Designing a minibinder for a VOC domain-containing protein

The target is a VOC domain-containing protein from Gammaproteobacteria: MSGNSARNTAINGIHHLAFGTKSSKYTYEFYAEKLGMPLVRTENHRQKGGYFRHYFFDMGRDQYLGFFEIHDVGENEEYRTDLSTGLGMPIWVNHIAFDVGSKENFDLLNARCEEKGIAPRRVADHGWCQSLYMVDPNMIMVEFVYTCDPKAFRDQTPEQAYDLLFNTPKEDIPEESRKKSTKVGG

The starting binder is: MSKEEKERIFLKQYIKDSRKGKVGYDRLVGVDKKLRERIIELFFDSMDNGLSNKELKEKVIKAIEEYLKQ

Backbone model:
Amino acid sequence: MSGNSARNTAINGIHHLAFGTKSSKYTYEFYAEKLGMPLVRTENHRQKGGYFRHYFFDMGRDQYLGFFEIHDVGENEEYRTDLSTGLGMPIWVNHIAFDVGSKENFDLLNARCEEKGIAPRRVADHGWCQSLYMVDPNMIMVEFVYTCDPKAFRDQTPEQAYDLLFNTPKEDIPEESRKKSTKVGG
Amino acid sequence: MSKEEKERIFLKQYIKDSRKGKVGYDRLVGVDKKLRERIIELFFDSMDNGLSNKELKEKVIKAIEEYLKQ
Repeated sequence: MSGNSARNTAINGIHHLAFGTKSSKYTYEFYAEKLGMPLVRTENHRQKGGYFRHYFFDMGRDQYLGFFEIHDVGENEEYRTDLSTGLGMPIWVNHIAFDVGSKENFDLLNARCEEKGIAPRRVADHGWCQSLYMVDPNMIMVEFVYTCDPKAFRDQTPEQAYDLLFNTPKEDIPEESRKKSTKVGG
Repeated sequence: MSKEEKERIFLKQYIKDSRKGKVGYDRLVGVDKKLRERIIELFFDSMDNGLSNKELKEKVIKAIEEYLKQ
């Protein structure tokens, strides 16, 4: 309850995200070539007996999608990059959702994905937004979304959101909750 | 050795390692386009139908086995 108040405006969005990859070749193809997020920075570093490459794709608005290609920097040899299924969760739990801002941009991106051969893809209508889903070369679910009804997304007070999170017992949760996606392209 | 022969050797080993819990789906990114797309369809089916991780794994292995028969 306390602490769920006005947004702290010292936090100014996302500077970057960072994930691991086992294939920078396929990661670059997917984000830079197919999706049009250009590679704008690469940093190569030694770390004792190993090294890593940390590189960044421009997702717009001075926000960046970063990856680490790692080599002998303390990782377990059986490490995984499939962020959800590798940690024992369904594919849809851990994902990145990029804002595309408008239906026009959503449609342009979907057409680009069709031209560039990103398949399969799925579209879902969540009521307040429309989402385009795909899977990246690290087996991370990736979403592109625009908000069609911002008031519907923000229709809870902070107190209501808190109460729903902490005080809805399991037995009060409805059986059916998710709308199925629709295949597009391909 | 051809790319197809290397892929078949890799996939046969992948099935063994997957049954032992030793590898994840991230190892499959470089396989033939048709197989990769089938696997991603299974991910979306899992999302829409609430498949368990075990059920998804079984379906992925079956898809690989069917691919190898071609």

All structures and binding outcomes here are computer predictions, not measurements.

Round 1 makes four replacements in the binder: R to E at position 27, E to D at 37, F to W at 43 and D to L at 48. Loop residue R27 grazes target K22. On helix 2, E37 meets target A119 and P120, F43 rests on target I91, V135 and M139, and D48 bonds to target R122 and S181. The set is predicted to be deleterious, so the starting design remains the current lead. E27 pairs with target K22 and W43 reaches target T85, but L48 gives up a salt bridge and side-chain hydrogen bonds, a plausible cost.

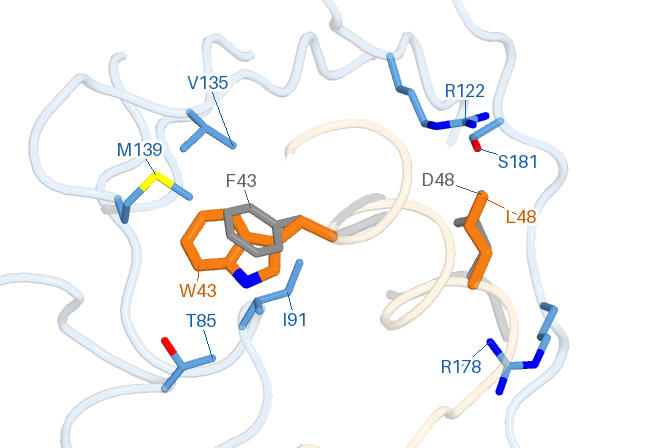
F to W at 43 and D to L at 48 near target I91, R122, M139 and S181, with old side chains gray, new ones orange and target residues blue. In every panel, a dashed line is a polar contact in that particular model; only those that persist from model to model count as bonds in the text.

Round 2 changes R to Y at position 36, in helix 2, and G to E at 50, in the following loop. Neither old residue has a lasting target contact. The pair is predicted to be beneficial and becomes the current lead. Y36 lies against target M139, as binder Y25 and I40 now do, and E50 forms a salt bridge with target R178. Burying the nonpolar methionine may help, though either replacement could be responsible.

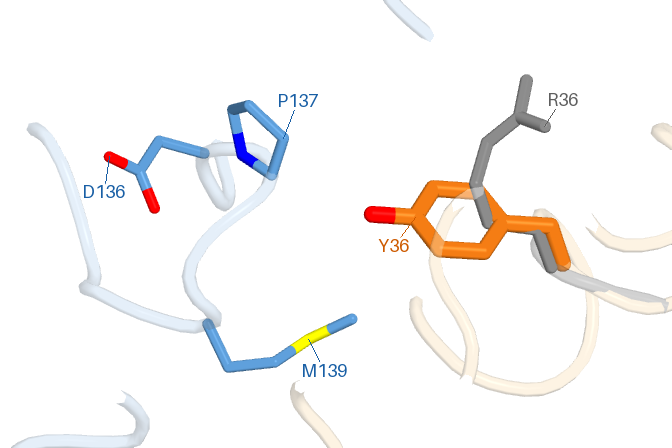
R to Y at 36 beside target D136, P137 and M139.

Round 3 tries I to M at position 40, F to V at 44, D to E at 48 and N to F at 53. I40 and F44 cover a largely nonpolar patch around target V135, D48 touches target K180, and N53, on helix 3, hydrogen-bonds to the backbone of target G88 and M89. The predicted effect is strongly deleterious. No reliable binding arrangement emerges, so the cause cannot be traced.

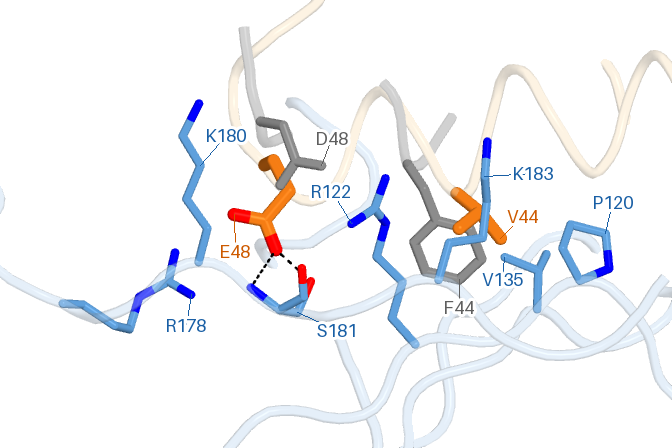
F to V at 44 and D to E at 48 with target R122, V135, K180 and S181.

Round 4 swaps Y to K at position 25 and N to Q at 53. Loop residue Y25 leans on target T85 and M139, while N53 holds the target backbone. This is predicted to be strongly deleterious. K25 keeps both neighbors and adds target D82, but puts a charge where a ring was. Q53 touches target P90 and loses the hydrogen bonds, perhaps because its amide reaches one carbon too far.

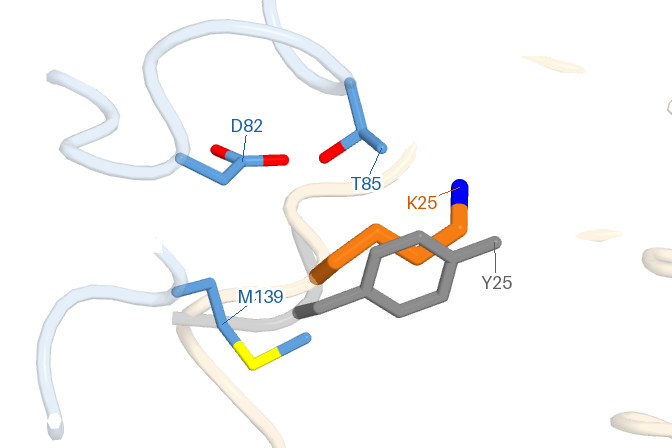
Y to K at 25 near target D82, T85 and M139.

Round 5 changes F to H at position 43 and F to S at 44. F43 contacts target I91, V135 and M139, and F44 contacts target R122, Y133, M134, V135 and M141. The prediction is strongly deleterious. H43 retains only target M139, and S44 only hydrogen-bonds to target R122. Polar side chains probably leave this greasy surface poorly covered.

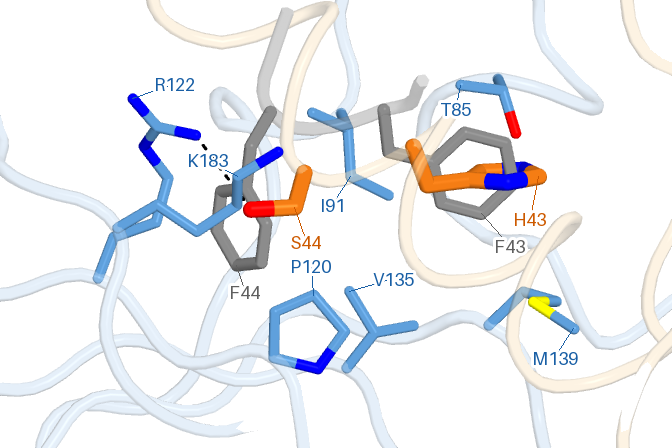
F to H at 43 and F to S at 44 facing target I91, R122, V135 and M139.

Round 6 combines V to F at position 23, E to F at 37, N to L at 53 and L to V at 56. V23 brushes target R80, E37 meets target A119 and P120, N53 bonds to target G88 and M89, and L56 has no regular partner. Together they are predicted to be deleterious. F23 gains a backbone hydrogen bond to target R80 and F37 reaches target G186. L53 touches target P90 but has no amide to bond with, a likely source of the loss.

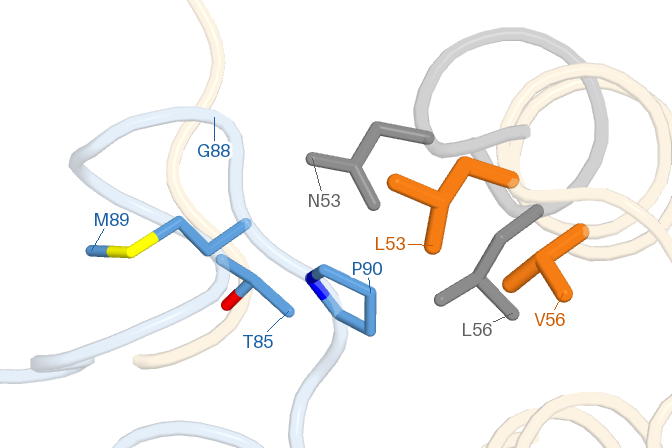
N to L at 53 and L to V at 56 near target T85, G88, M89 and P90.

Round 7 brings E to N at position 37, F to L at 43, M to I at 47 and E to S at 50. E37 and F43 sit as before, M47 contacts target W92 and M141, and E50 pairs with target R178. The result is predicted to be neutral, and the current lead stays. N37 keeps target P120, L43 only skims its neighbors, I47 meets target I91 and W92, and S50 loses the salt bridge. That bridge seems dispensable, and positions 43 and 47 appear to accept other nonpolar residues.

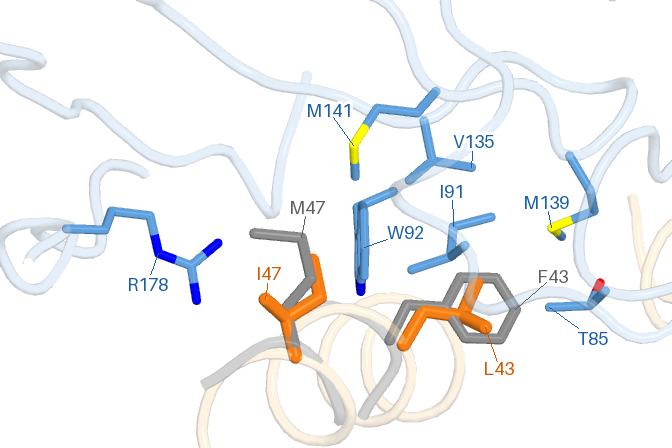
F to L at 43 and M to I at 47 among target I91, W92, V135 and M141.

Round 8 tests G to M at position 24, G to N at 30, E to P at 41 and N to D at 49. G24 lightly touches target R80 and D82, G30 target Y26, and N49 target K180, while E41 forms a salt bridge with target R122. A deleterious effect is predicted. M24 and N30 settle against target R80 and Y26 respectively, and D49 grazes target R178. P41 touches target P120, but it removes an acid and, lacking a backbone NH, may distort helix 2.

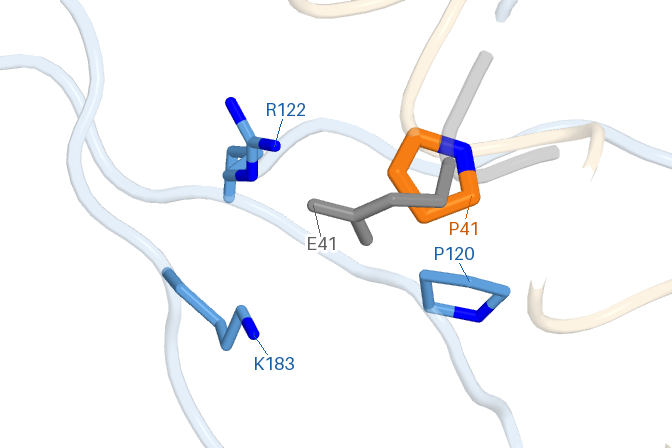
E to P at 41 near target P120, R122 and K183.

Round 9 introduces S to L at position 18, D to E at 32, F to M at 43 and F to L at 44. S18 and D32 have no stable target contacts, whereas the phenylalanines flank target V135. The combination is predicted to be beneficial and takes over as the current lead. L18 and E32 remain unengaged. M43 rests on target M139, L44 contacts target P120, R121, R122, Y133 and V135, and binder M47 now reaches target Y133. Slimmer nonpolar side chains may seat the helix better, though no single replacement can be credited.

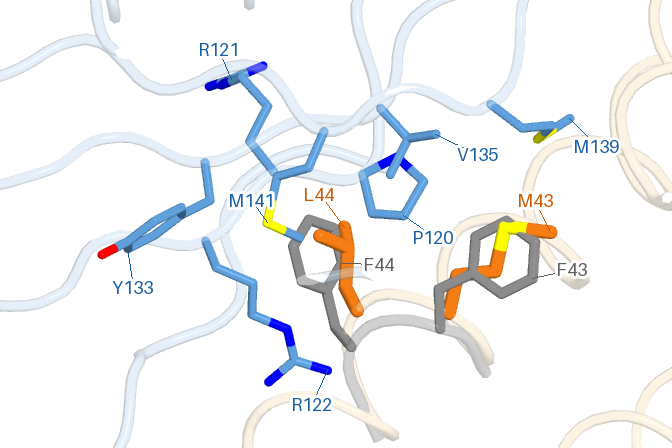
F to M at 43 and F to L at 44 against target P120, Y133, V135 and M139.

Round 10 makes G to Y at position 24, D to G at 48, N to A at 53 and L to E at 56. G24 skims target R80 and D82, and L56 target T85. D48 bonds to target R122, K180 and S181, and N53 to the target backbone. These replacements are predicted to be strongly deleterious. Y24 lies on target R80, but G48 keeps only a backbone bond to target K180, and A53 and E56 make glancing contacts. Removing two polar anchors together is the likely problem.

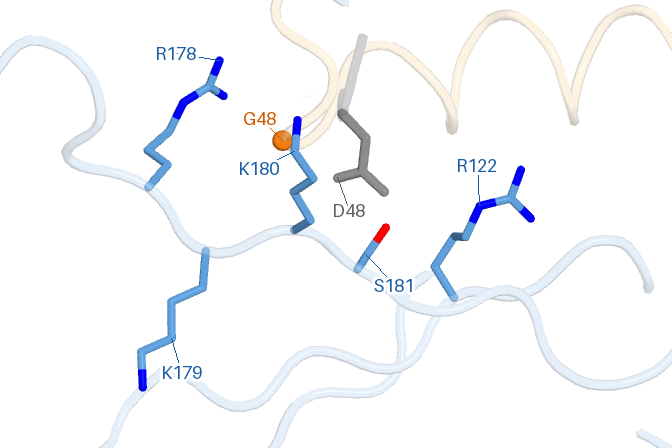
D to G at 48 beside target R122, K180 and S181.

Round 11 tries D to N at position 26, G to D at 30, I to L at 39 and D to P at 48. D26 hydrogen-bonds to target T81 close to the like-charged target D82. G30 grazes target Y26, I39 has no steady partner, and D48 is bonded as before. The predicted outcome is strongly deleterious. N26 avoids the repulsion but keeps only its bond to the backbone of target T81, D30 bonds to target Y26, and L39 stays unengaged. P48 touches target W92 and loses all its polar links, which probably outweighs any gain.

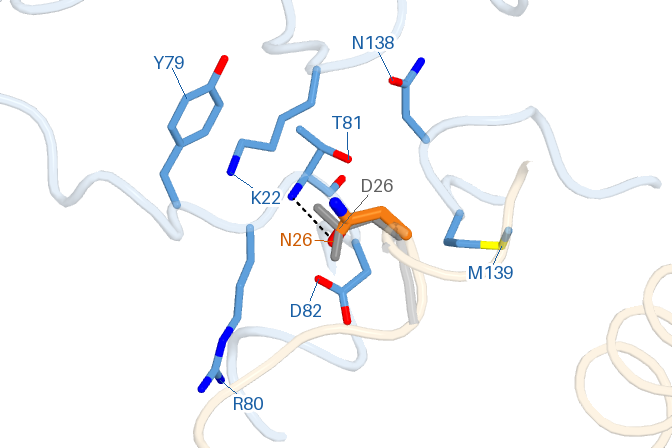
D to N at 26 near target R80, T81, D82 and N138.

Round 12 changes V to T at position 31 and L to E at 51, loop sites without persistent target contact. The pair is predicted to be neutral and is not kept. Neither new residue engages the target, which fits the lack of effect.

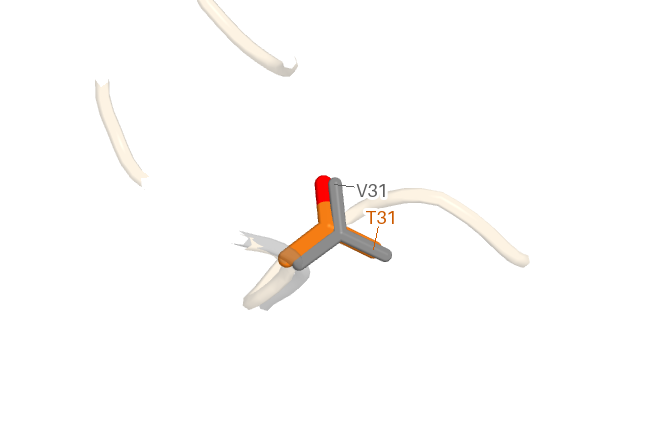
V to T at 31, with no target residue close enough to show.

Round 13 reverses two charges, K to E at position 6 in helix 1 and K to E at 54 in helix 3. Neither lysine holds on to the target. The prediction is neutral, leaving the current lead in place. The glutamates also find no partner, so charge at these sites seems to matter little.

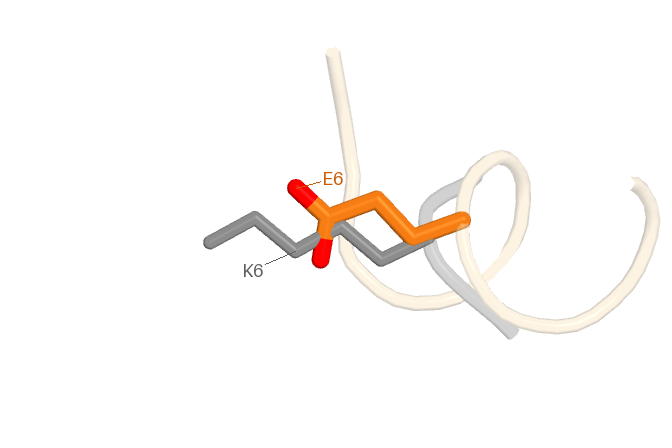
K to E at 6, with no target residue near enough to draw.

Round 14 combines E to T at position 5, R to F at 27, Y to R at 36 and Q to K at 70. E5 and Q70 lie outside the interface, R27 pairs with target E78, and Y36 covers target M139. The set is predicted to be deleterious. T5 and K70 stay uninvolved, and F27 trades the salt bridge for contact with target K22 and E78. R36 leaves target M139 and approaches the positive target K34. This reverses part of round 2 and supports, without proving, a role for the tyrosine.

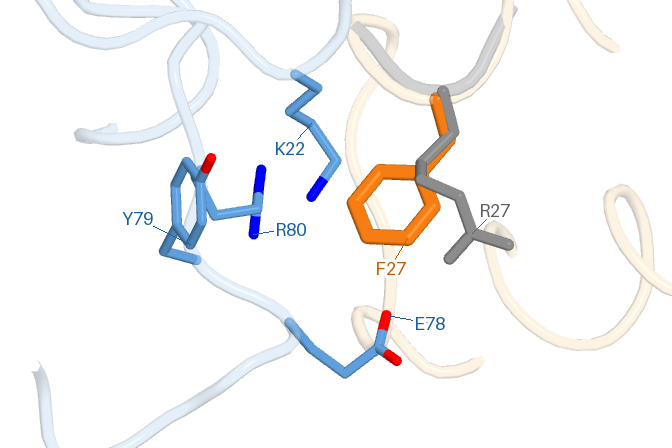
R to F at 27 near target K22, E78, Y79 and R80.

Round 15 makes V to T at position 31, R to K at 38, E to G at 50 and L to E at 51. None of the old residues, E50 now included, keeps a steady target contact. The change is predicted to be beneficial, giving a new current lead. The new residues also stay clear of the target. Binder D45 gains a salt bridge with target K183 while D48 loses some contacts, so the interface does not clearly explain the gain. Since T31 and E51 were neutral together in round 12, K38 or the restored G50 may act indirectly.

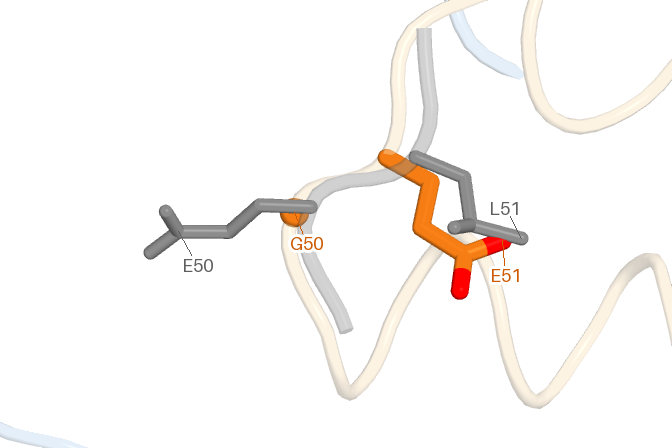
E to G at 50 and L to E at 51, with no target residue close enough to show.

Round 16 tests G to E at position 21, Y to I at 36, E to F at 41 and M to K at 47. The backbone of G21 bonds to target R80, Y36 covers target M139, E41 pairs with target K183, and M47 contacts target W92, Y133 and M141. A strongly deleterious effect is predicted. All four keep their neighbors, but F41 cannot form a salt bridge and K47 brings a charge into nonpolar surroundings, both plausible penalties. Binder Y25 and I40 also lose touch with target M139.

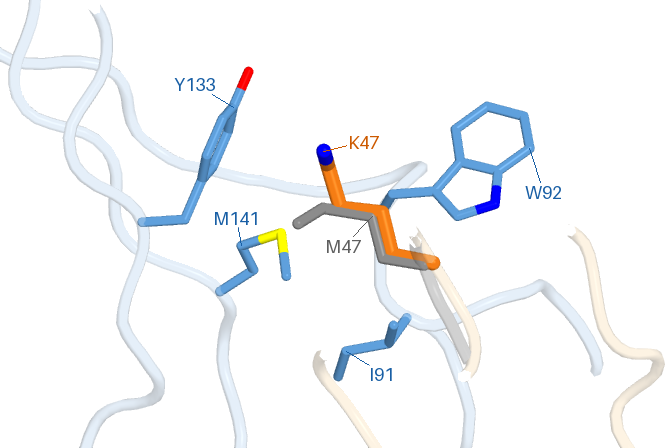
M to K at 47 among target I91, W92, Y133 and M141.

Round 17 brings G to W at position 21, I to L at 40, E to R at 41 and N to H at 53. G21 and N53 hydrogen-bond to the target, I40 contacts target P120, V135 and M139, and E41 pairs with target K183. This is predicted to be strongly deleterious. The model finds no dependable placement for the binder. Repulsion between R41 and target K183 is one possibility, but there are no contacts to check it against.

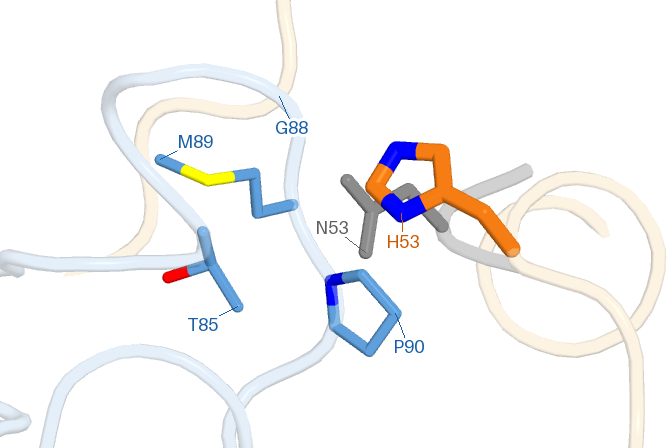
N to H at 53 near target G88, M89 and P90.

Round 18 changes G to V at position 30 and L to W at 44. G30 brushes target Y26, and L44 sits among target P120, R121, R122, Y133 and V135. The pair is predicted to be strongly deleterious. V30 leans on target Y26, and W44 reaches target M134 and M141. However, binder M47 loses target Y133 and M141, and D45 loses its bridge to target K183. The large indole may crowd its neighbors aside, though losing the loop glycine could also contribute.

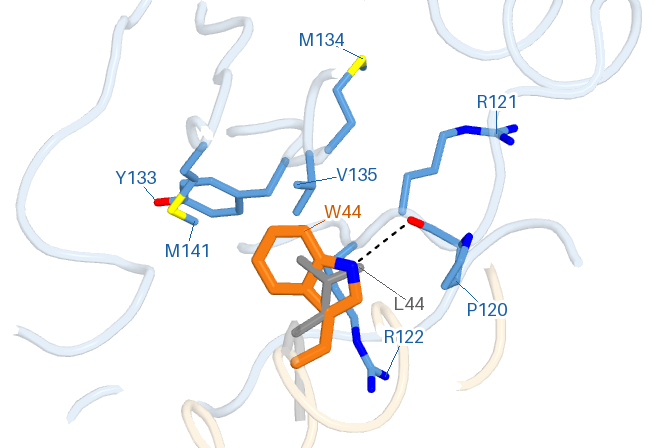
L to W at 44 against target P120, R122, Y133, V135 and M141.

The best design is the lead from round 15, predicted to bind far better than the start, with a confidently modelled interface: MSKEEKERIFLKQYIKDLRKGKVGYDRLVGTEKKLYEKIIELMLDSMDNGESNKELKEKVIKAIEEYLKQ

It carries S to L at position 18, V to T at 31, D to E at 32, R to Y at 36, R to K at 38, F to M at 43, F to L at 44 and L to E at 51.

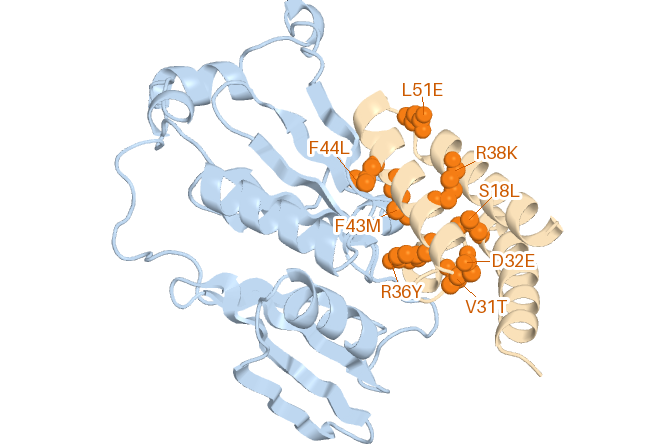
The whole final complex, with the target pale blue, the binder pale orange and side chains that differ from the start as orange spheres.

The predictions favor a nonpolar face on binder helix 2, although replacements always came in groups and each preference is an inference. Y36, I40, M43, L44 and M47 cover the target surface formed by I91, W92, P120, Y133, V135, M139 and M141, helped by binder Y25. Position 44 does best with a medium-sized leucine and accepts phenylalanine, while designs with valine, serine or tryptophan there fare much worse.

Around that face, the predictions favor binder acids at 41, 45 and 48 for target R122 and K183, with the short D48 also bonding to target S181. They favor binder D26 beside target T81, and N53 against the backbone of target G88 and M89, since every design replacing that asparagine ranks lower. They disfavor polar or charged side chains in the nonpolar patch, proline in helix 2, and replacing the binder's loop glycines at 21, 24 and 30, even when that adds contacts.